Side-chain substitutions in a minibinder against YtcD

The starting design is a 90-residue helical minibinder that lays its fourth helix across a largely helical surface of YtcD, a putative bacterial HTH-type transcriptional regulator, with its third helix lending support alongside. All structures and outcomes described here are model predictions, and none comes from an experiment.

Target sequence: MSKKILKKSRESYERLEQVIGCKWSVSVLEAIRMGINRPGALERSIEGISAKILSERLRKLTAYGLLDKHAFAEVPPRTEYVLTKTGESLVEIISRIQELDKEIHEAQ

Starting binder sequence: SEEEILEGYVRQIIEIERNLPEEEADEKIEEIGVRAGDEGNLYIFLEARKRAEERMKLTPEQKLRMLEIALRVVLRSLERRAERRARRAR

A model of the two together, with the target as the first chain:
């Protein structure tokens, strides 16, 4: 019974990564949820990501409607990203899945 | 109103979960969510799912199943939006 449920969960997570196109997409969304919303800070907080890959991921997540980009006219210019309502919902769902999966396996 | 739409979804989810076998309930709830996404009500459906979960006494395994359905709804809604955009760009 639980193999069928686990297979569906794994397939959904893998599909998310394929649709968004990067293994770091979830990490970026979670960091932004935690308040790390500037490209430089994101690069420093996500181990192993390059500035080029991060920039590409931010563009894709914005295009899919998971992020909003806010540009501020300063010297030097400042850019911040925030989750959309859909982005917030997605990260919450993923976080709760991870929490429940951990709880179920620890209770065994 | 949004609250009336939300409570309508809440009632549907609870009714389906209580009255149908697990796999059949999953399929119906997922299809309701995908339709909501097509109609611009994705976030209302996701809030309704949370409210329905709070009103039902679910085991952790049942909660996980409901969250996995919600994940598929979001993913399918994003895919359908992308497909609509690709057609307009052609």
């Amino acid at each position: 019974m639980s193999k069928k449920i686990l297979k569906k969960s794994r397939e959904s997570y893998e599909r998310l990564e394929q649709v968004i196109g990067c293994k770091w997409s979830v990490s970026v969304l979670e960091a932004i949820r935690m308040g790390i919303n500037r490209p430089g800070a994101l690069e420093r907080s996500i181990e192993g990501i390059s500035a080029k890959i991060l920039s590409e991921r931010l563009r894709k997540l914005t295009a899919y409607g998971l992020l909003d980009k806010h540009a501020f006219a300063e010297v030097p210019p400042r850019t911040e990203y925030v989750l959309t309502k859909t982005g917030e919902s997605l990260v919450e769902i993923i976080s709760r899945i991870q929490e429940l999966d951990k709880e179920i396996h620890e209770a065994q | 109103s949004e609250e009336e739409i939300l409570e309508g979804y809440v009632r549907q989810i609870i009714e389906i979960e209580r009255n149908l076998p697990e796999e059949e309930a999953d399929e119906k709830i997922e299809e309701i969510g995908v339709r909501a996404g097509d109609e611009g009500n994705l976030y209302i459906f996701l809030e309704a799912r949370k409210r329905a979960e709070e009103r039902m006494k679910l085991t952790p395994e049942q909660k996980l199943r409901m969250l996995e359905i919600a994940l598929r709804v979001v993913l399918r809604s994003l895919e359908r939006r992308a497909e609509r955009r690709a057609r307009r760009a052609r």

The middle of the interface is hydrophobic. Binder L64, L67 and L71 gather around target I97, while binder V74, L75 and L78 meet target L90, L16 and L66, respectively. Farther along helix 4, binder R81 and R85 hydrogen-bond to the backbone of target Y64 and A63. From helix 3, binder Y43 rests against target K85, and binder K50 forms a salt bridge with target E92. Each candidate carries substitutions in the binder and is compared with the incumbent from which it is made, meaning the best design so far.

1. What happens when K50L is made in helix 3? The substitution is predicted to be strongly deleterious, and the starting design remains the incumbent. Leucine cannot replace the salt bridge between binder K50 and target E92, which suggests that this charge pair helps locate the binder. The candidate has no reliably modelled binding arrangement, so its contacts cannot confirm that explanation.

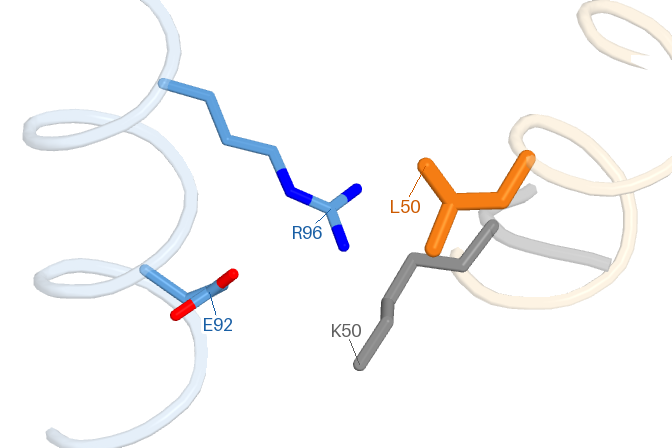
Binder K50L is shown near target E92 and R96, with the old side chain gray, the new one orange and the target residues blue. These views use one predicted model apiece and draw its polar contacts as dashes; the text goes by what most predictions agree on, which may be fewer bonds.

2. How does the design respond to P60K and E68D, both in helix 4? The pair is predicted to be beneficial, and both substitutions enter the incumbent. Binder P60 only grazes target L100 and I104, whereas K60 lies against L100 and forms a salt bridge with target E103. At binder position 68, contact with target S9 gives way to contact with K8 and a hydrogen bond to S12. Binder R81 also gains contacts with target A63 and Y64. Either new polar interaction could help, and this candidate does not separate them.

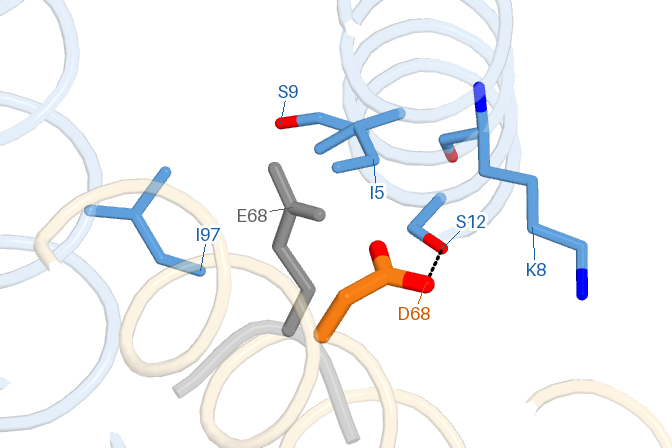
Binder E68D is shown with target I5, K8, S9, S12 and I97.

3. What follows from shortening two helix 4 side chains with E61D and L64V? A strongly deleterious effect is predicted, so neither is kept. Binder E61 scarcely reaches target I5, while D61 contacts target M1, S2 and I5 and hydrogen-bonds to S2. Binder position 64 keeps target I5 but trades I97 for L100, and binder L71 also leaves target I97, gaining L16. Poorer hydrophobic coverage of I97 is a plausible cause, although the blame cannot be assigned to either substitution alone.

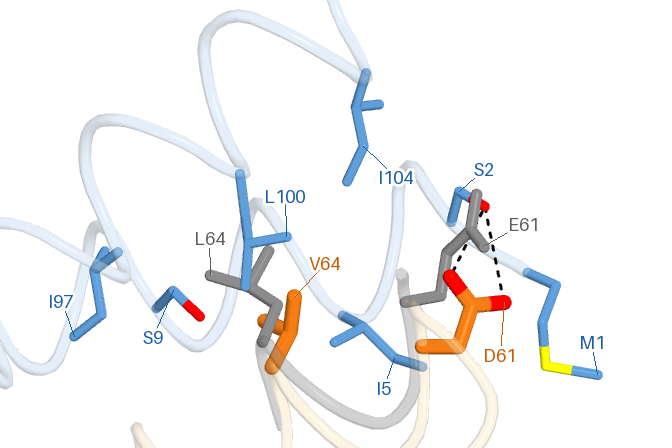
Binder L64V and E61D appear with target M1, S2, I5, S9, I97, L100 and I104.

4. Does K60P matter when binder D68 stays in place? It is predicted to be deleterious, and the incumbent keeps its lysine. Proline makes only glancing contact with target L100, E103 and I104, and the salt bridge to E103 disappears, as does the hydrogen bond from binder R81 to the backbone of target A63. This comparison isolates position 60. In this background, lysine probably suits the site because its long stem can cover target L100 while its charged tip reaches E103.

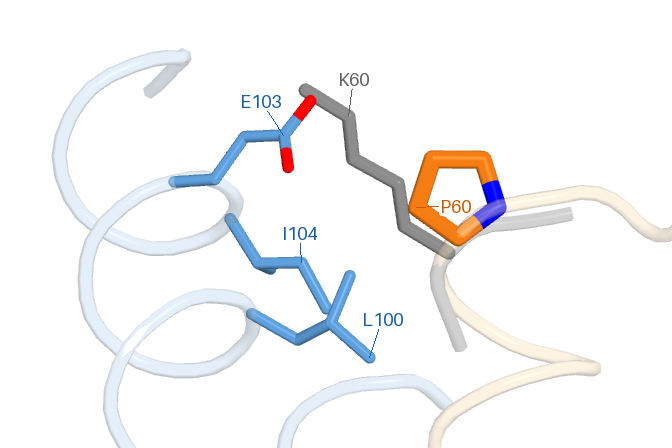
Binder K60P is drawn beside target L100, E103 and I104.

5. What is the effect of Y43L in helix 3? The prediction is beneficial, making this candidate the incumbent. Both tyrosine and leucine rest against target K85, whose side chain offers a nonpolar stretch beneath its charge. Leucine may fit that surface more comfortably than a bulky ring. The contacts do not really explain the gain, however, since none is added and binder R81 and R85 lose some around target A63 and Y64.

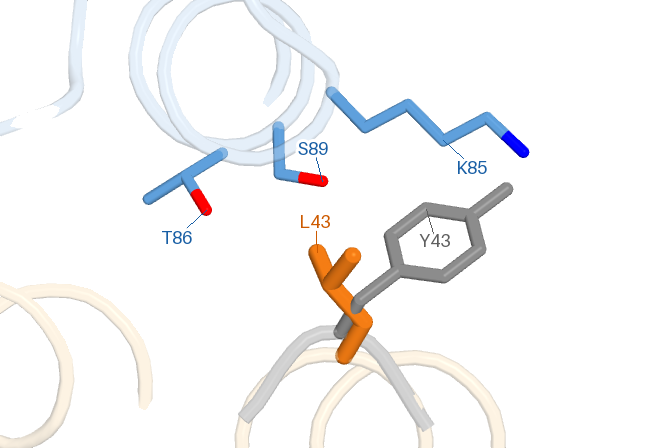
Binder Y43L is shown with target K85, T86 and S89.

6. How does K60P fare in combination with D68Y? Together they are predicted to be neutral, and the incumbent stands. Binder P60 retains contact with target I104 but gives up L100 and the E103 salt bridge. Binder Y68 replaces a hydrogen bond to target S12 with broader packing against S9, S12 and I97, while neighboring contacts near the target's N-terminus rearrange. Since K60P alone is unfavorable in candidate 4, the tyrosine may be offsetting a loss, though the backgrounds differ.

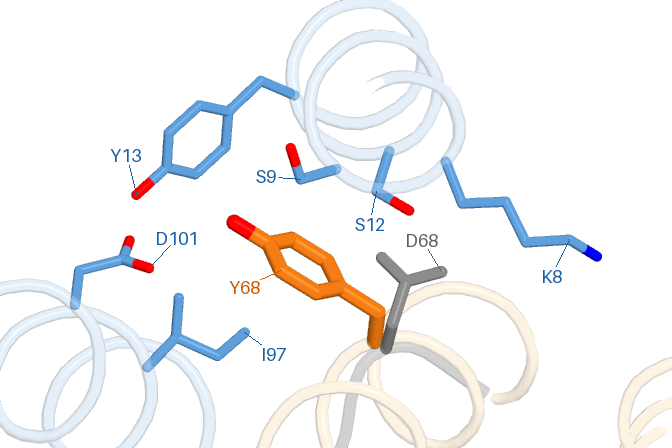
Binder D68Y appears among target K8, S9, S12, Y13, I97 and D101.

7. What do D68R and V74L do to helix 4's fit? They are predicted to be beneficial, and both are carried forward. Binder R68 forms a salt bridge with target D101 in place of the aspartate's hydrogen bond to S12. Binder L74 keeps valine's contact with target L90 and extends to T86 and S89. The binder also shifts: its L78 reaches target L16 and T86, and its E79 hydrogen-bonds to target Y64, while contacts with target I5 and a salt bridge from binder D26 to target K8 are lost. The new charge pair, the fuller packing and the altered seating could each contribute.

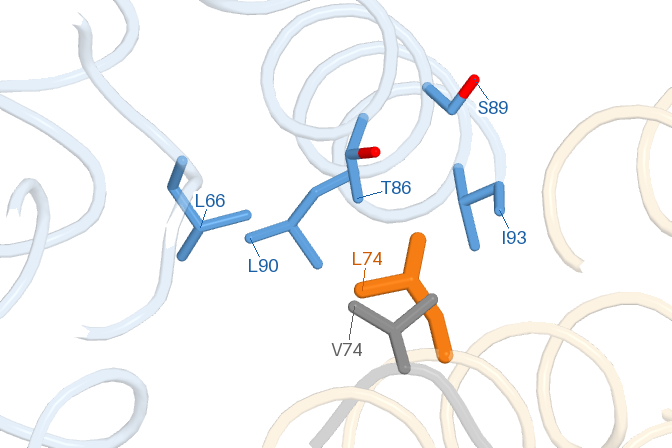
Binder V74L is shown with target L66, T86, S89, L90 and I93.

8. Is the design sensitive to K60Q with R90L? This combination is predicted to be neutral and is not adopted. Binder Q60 still lies against target L100 and I104, and it meets E103 through a hydrogen bond instead of a salt bridge. Binder position 90, at the end of the chain, has no lasting target contact as either residue. A long, uncharged polar side chain therefore seems able to stand in for lysine at position 60.

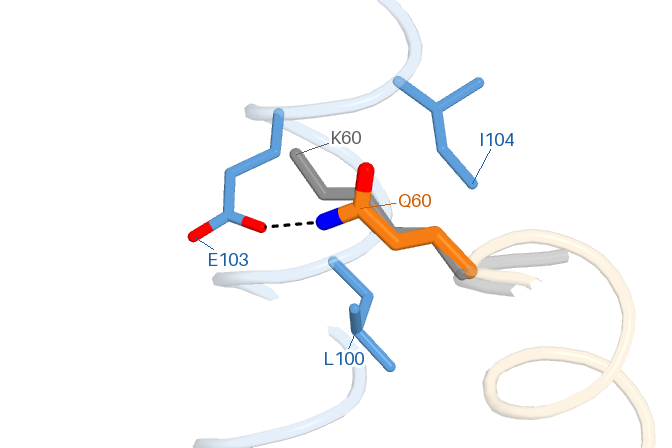
Binder K60Q is drawn with target L100, E103 and I104.

9. What comes of pairing K60F with R85M? The predicted effect is deleterious, leaving the incumbent unchanged. Binder F60 contacts target L100, E103 and I104 but offers the glutamate no polar partner. Binder M85 loses the faint contact that arginine makes with target A63, while binder E79 gains packing against target L16. A nonpolar ring beside a carboxylate may be costly, but a contribution from R85M cannot be excluded.

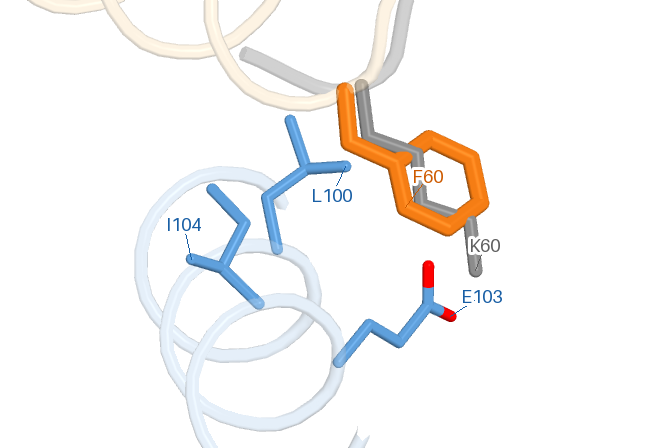
Binder K60F appears beside target L100, E103 and I104.

10. How do E17I in helix 1 and R81V in helix 4 affect the design? They are predicted to be deleterious, and both are dropped. Binder position 17 has no persistent contact with the target before or after. Binder V81 touches target Y64 but cannot donate arginine's hydrogen bond to its backbone, and binder E79 loses its hold on Y64 as well. Disruption of this polar cluster is the likelier explanation, although E17I could act through the binder's own fold.

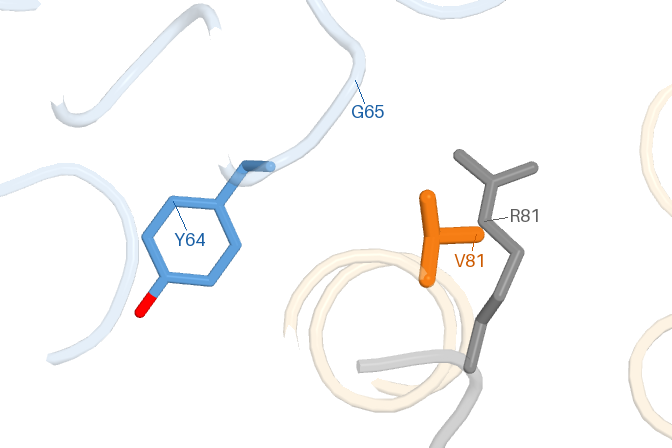
Binder R81V is shown near target Y64 and G65, with the old binder superimposed on the new pose.

11. What happens with L43M and E79K? This candidate's substitutions are predicted to be deleterious, so the incumbent stays. Binder M43 contacts target K85 and T86 just as leucine does. The larger change is at binder position 79, where glutamate hydrogen-bonds to target Y13, Y64 and the backbone of L16, but lysine merely brushes Y64. Binder L78 also loses target L16, while binder L75 gains target I20. The site probably favors a hydrogen-bond acceptor, a role lysine's side chain cannot fill, though E79K is not tested alone.

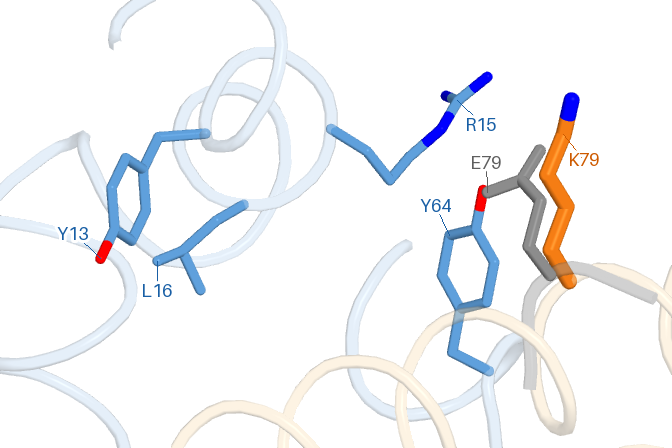
Binder E79K is drawn with target Y13, R15, L16 and Y64.

12. Where does L43Y with R87E leave the design? The prediction is deleterious, and neither substitution is retained. Binder Y43 keeps leucine's contacts with target K85 and T86 and adds hydrogen bonds to the side chain and backbone of T86. Binder position 87 stays clear of the target in both forms. The outcome agrees with the preference for leucine in candidate 5 and suggests that extra hydrogen bonds need not improve a fit, although the charge reversal at position 87 may also matter.

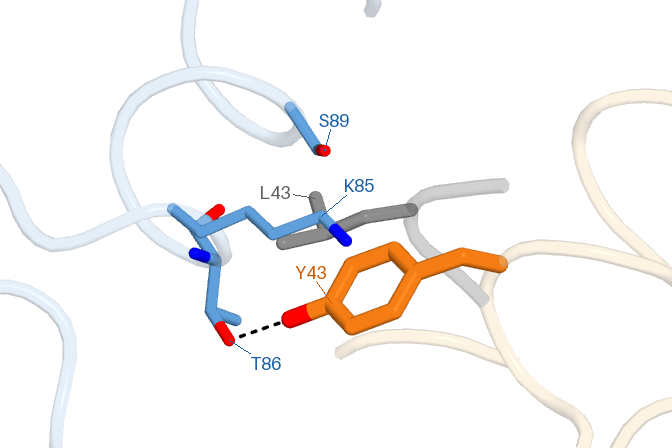
Binder L43Y appears with target K85, T86 and S89.

13. What is the combined effect of R68Q and L74V? It is predicted to be deleterious, and the incumbent holds. Binder Q68 hydrogen-bonds to the backbone of target I5 instead of pairing with D101, and binder V74 keeps target L90 but loses T86 and S89. Binder L78 and E79 give up the contacts gained in candidate 7, and binder R72 comes close to the similarly charged target K8. The binder appears to slip toward its earlier seating, which may account for the loss.

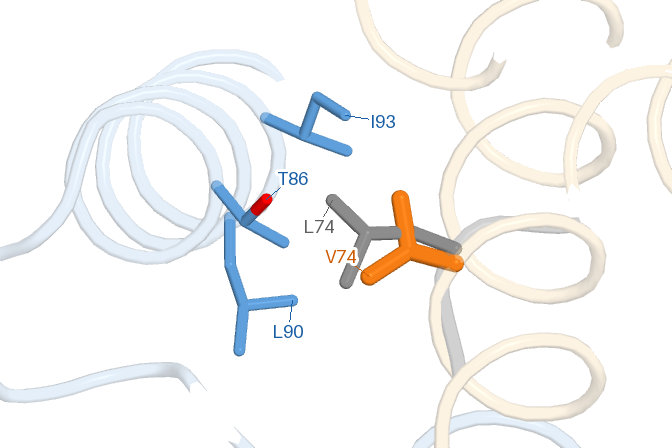
Binder L74V is shown with target T86, L90 and I93, with the old binder overlaid on the new pose.

14. Does E53D in helix 3 make a difference? It is predicted to be neutral, and the incumbent keeps glutamate. Binder E53 forms a salt bridge with target R96, whereas the shorter aspartate has no regular partner on the target. This bridge apparently contributes little, as is common for charge pairs that compete with water.

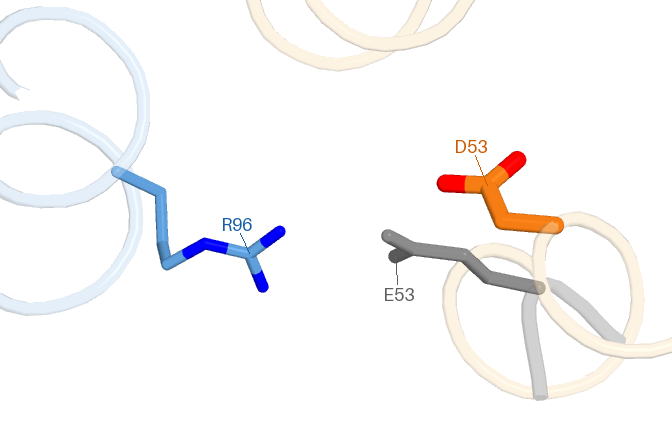
Binder E53D is drawn beside target R96.

15. How does the design take K63D together with A82Y? The pair is predicted to be neutral and is not carried forward. Binder K63 only skims target R96 and L100, and D63 only skims L100. Binder Y82 extends alanine's contact with target Y64 to Y13 and A63, but binder E79 loses its packing and hydrogen bond with Y64. The larger ring may simply exchange one useful interaction for another.

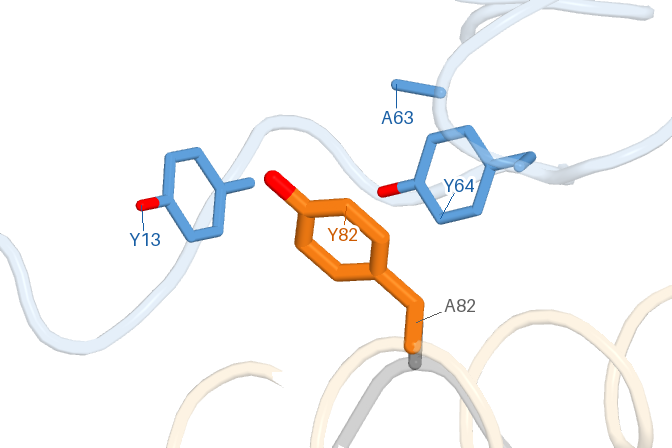
Binder A82Y appears with target Y13, A63 and Y64.

16. What results from K60P and L74V when binder R68 is retained? A neutral effect is predicted, so the incumbent is unchanged. Binder P60 keeps only target I104, losing L100 and the E103 salt bridge, and binder V74 keeps only target L90. The contacts do not explain why these losses are tolerated. Comparison with candidate 13 suggests that R68 matters more than L74, and the cost of proline in candidate 4 seems to depend on the surrounding sequence.

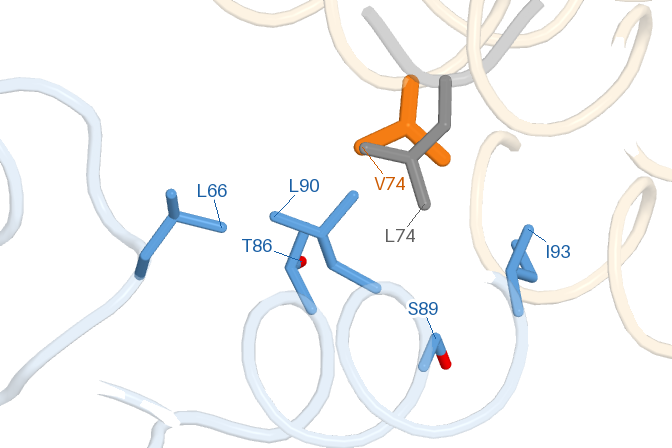
Binder L74V is drawn among target L66, T86, S89, L90 and I93.

The best design overall is candidate 7, which differs from the start by Y43L, P60K, E68R and V74L. Together these substitutions are predicted to be strongly beneficial, and the interface is modelled with confidence.

Final binder sequence: SEEEILEGYVRQIIEIERNLPEEEADEKIEEIGVRAGDEGNLLIFLEARKRAEERMKLTKEQKLRMLRIALRVLLRSLERRAERRARRAR

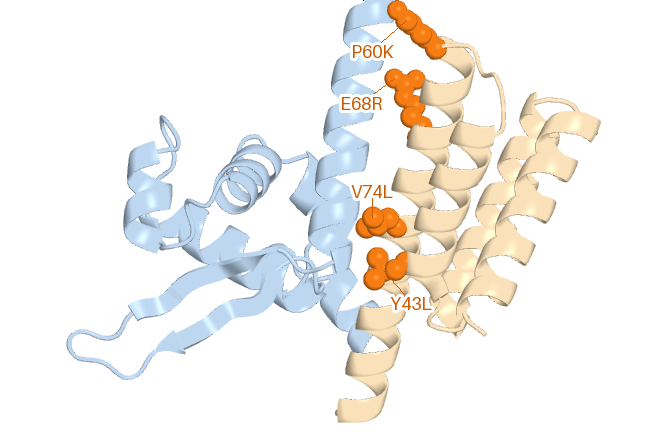
The whole final complex shows the target in pale blue and the binder in pale orange, with side chains that differ from the start as orange spheres.

The predictions favor a binder with a continuous aliphatic face on helix 4. Leucines at binder positions 64, 67 and 71 cover the region around target I97, while those at 75 and 78 meet target L16. Binder position 74 sits against target L90 and takes leucine, with valine tolerated in a candidate that keeps R68. On helix 3, leucine is preferred to tyrosine at binder position 43, beside target K85.

Around that face, the predictions favor polar side chains matched to their partners: lysine at binder position 50 for target E92, arginine at 68 for target D101, glutamate at 79 for target Y13 and Y64, and arginine at 81 for the backbone of target Y64. Support for the last three comes from paired substitutions and is less direct. Binder position 60 suits lysine or glutamine near target E103, with proline tolerated only in some backgrounds, while positions 53, 63, 82 and 90 accept the changes tried. The changes to avoid, on these predictions, are removing the charge at binder position 50, thinning the packing over target I97, reversing the charge at binder position 79, and placing phenylalanine at 60 or valine at 81, where the target offers a polar partner.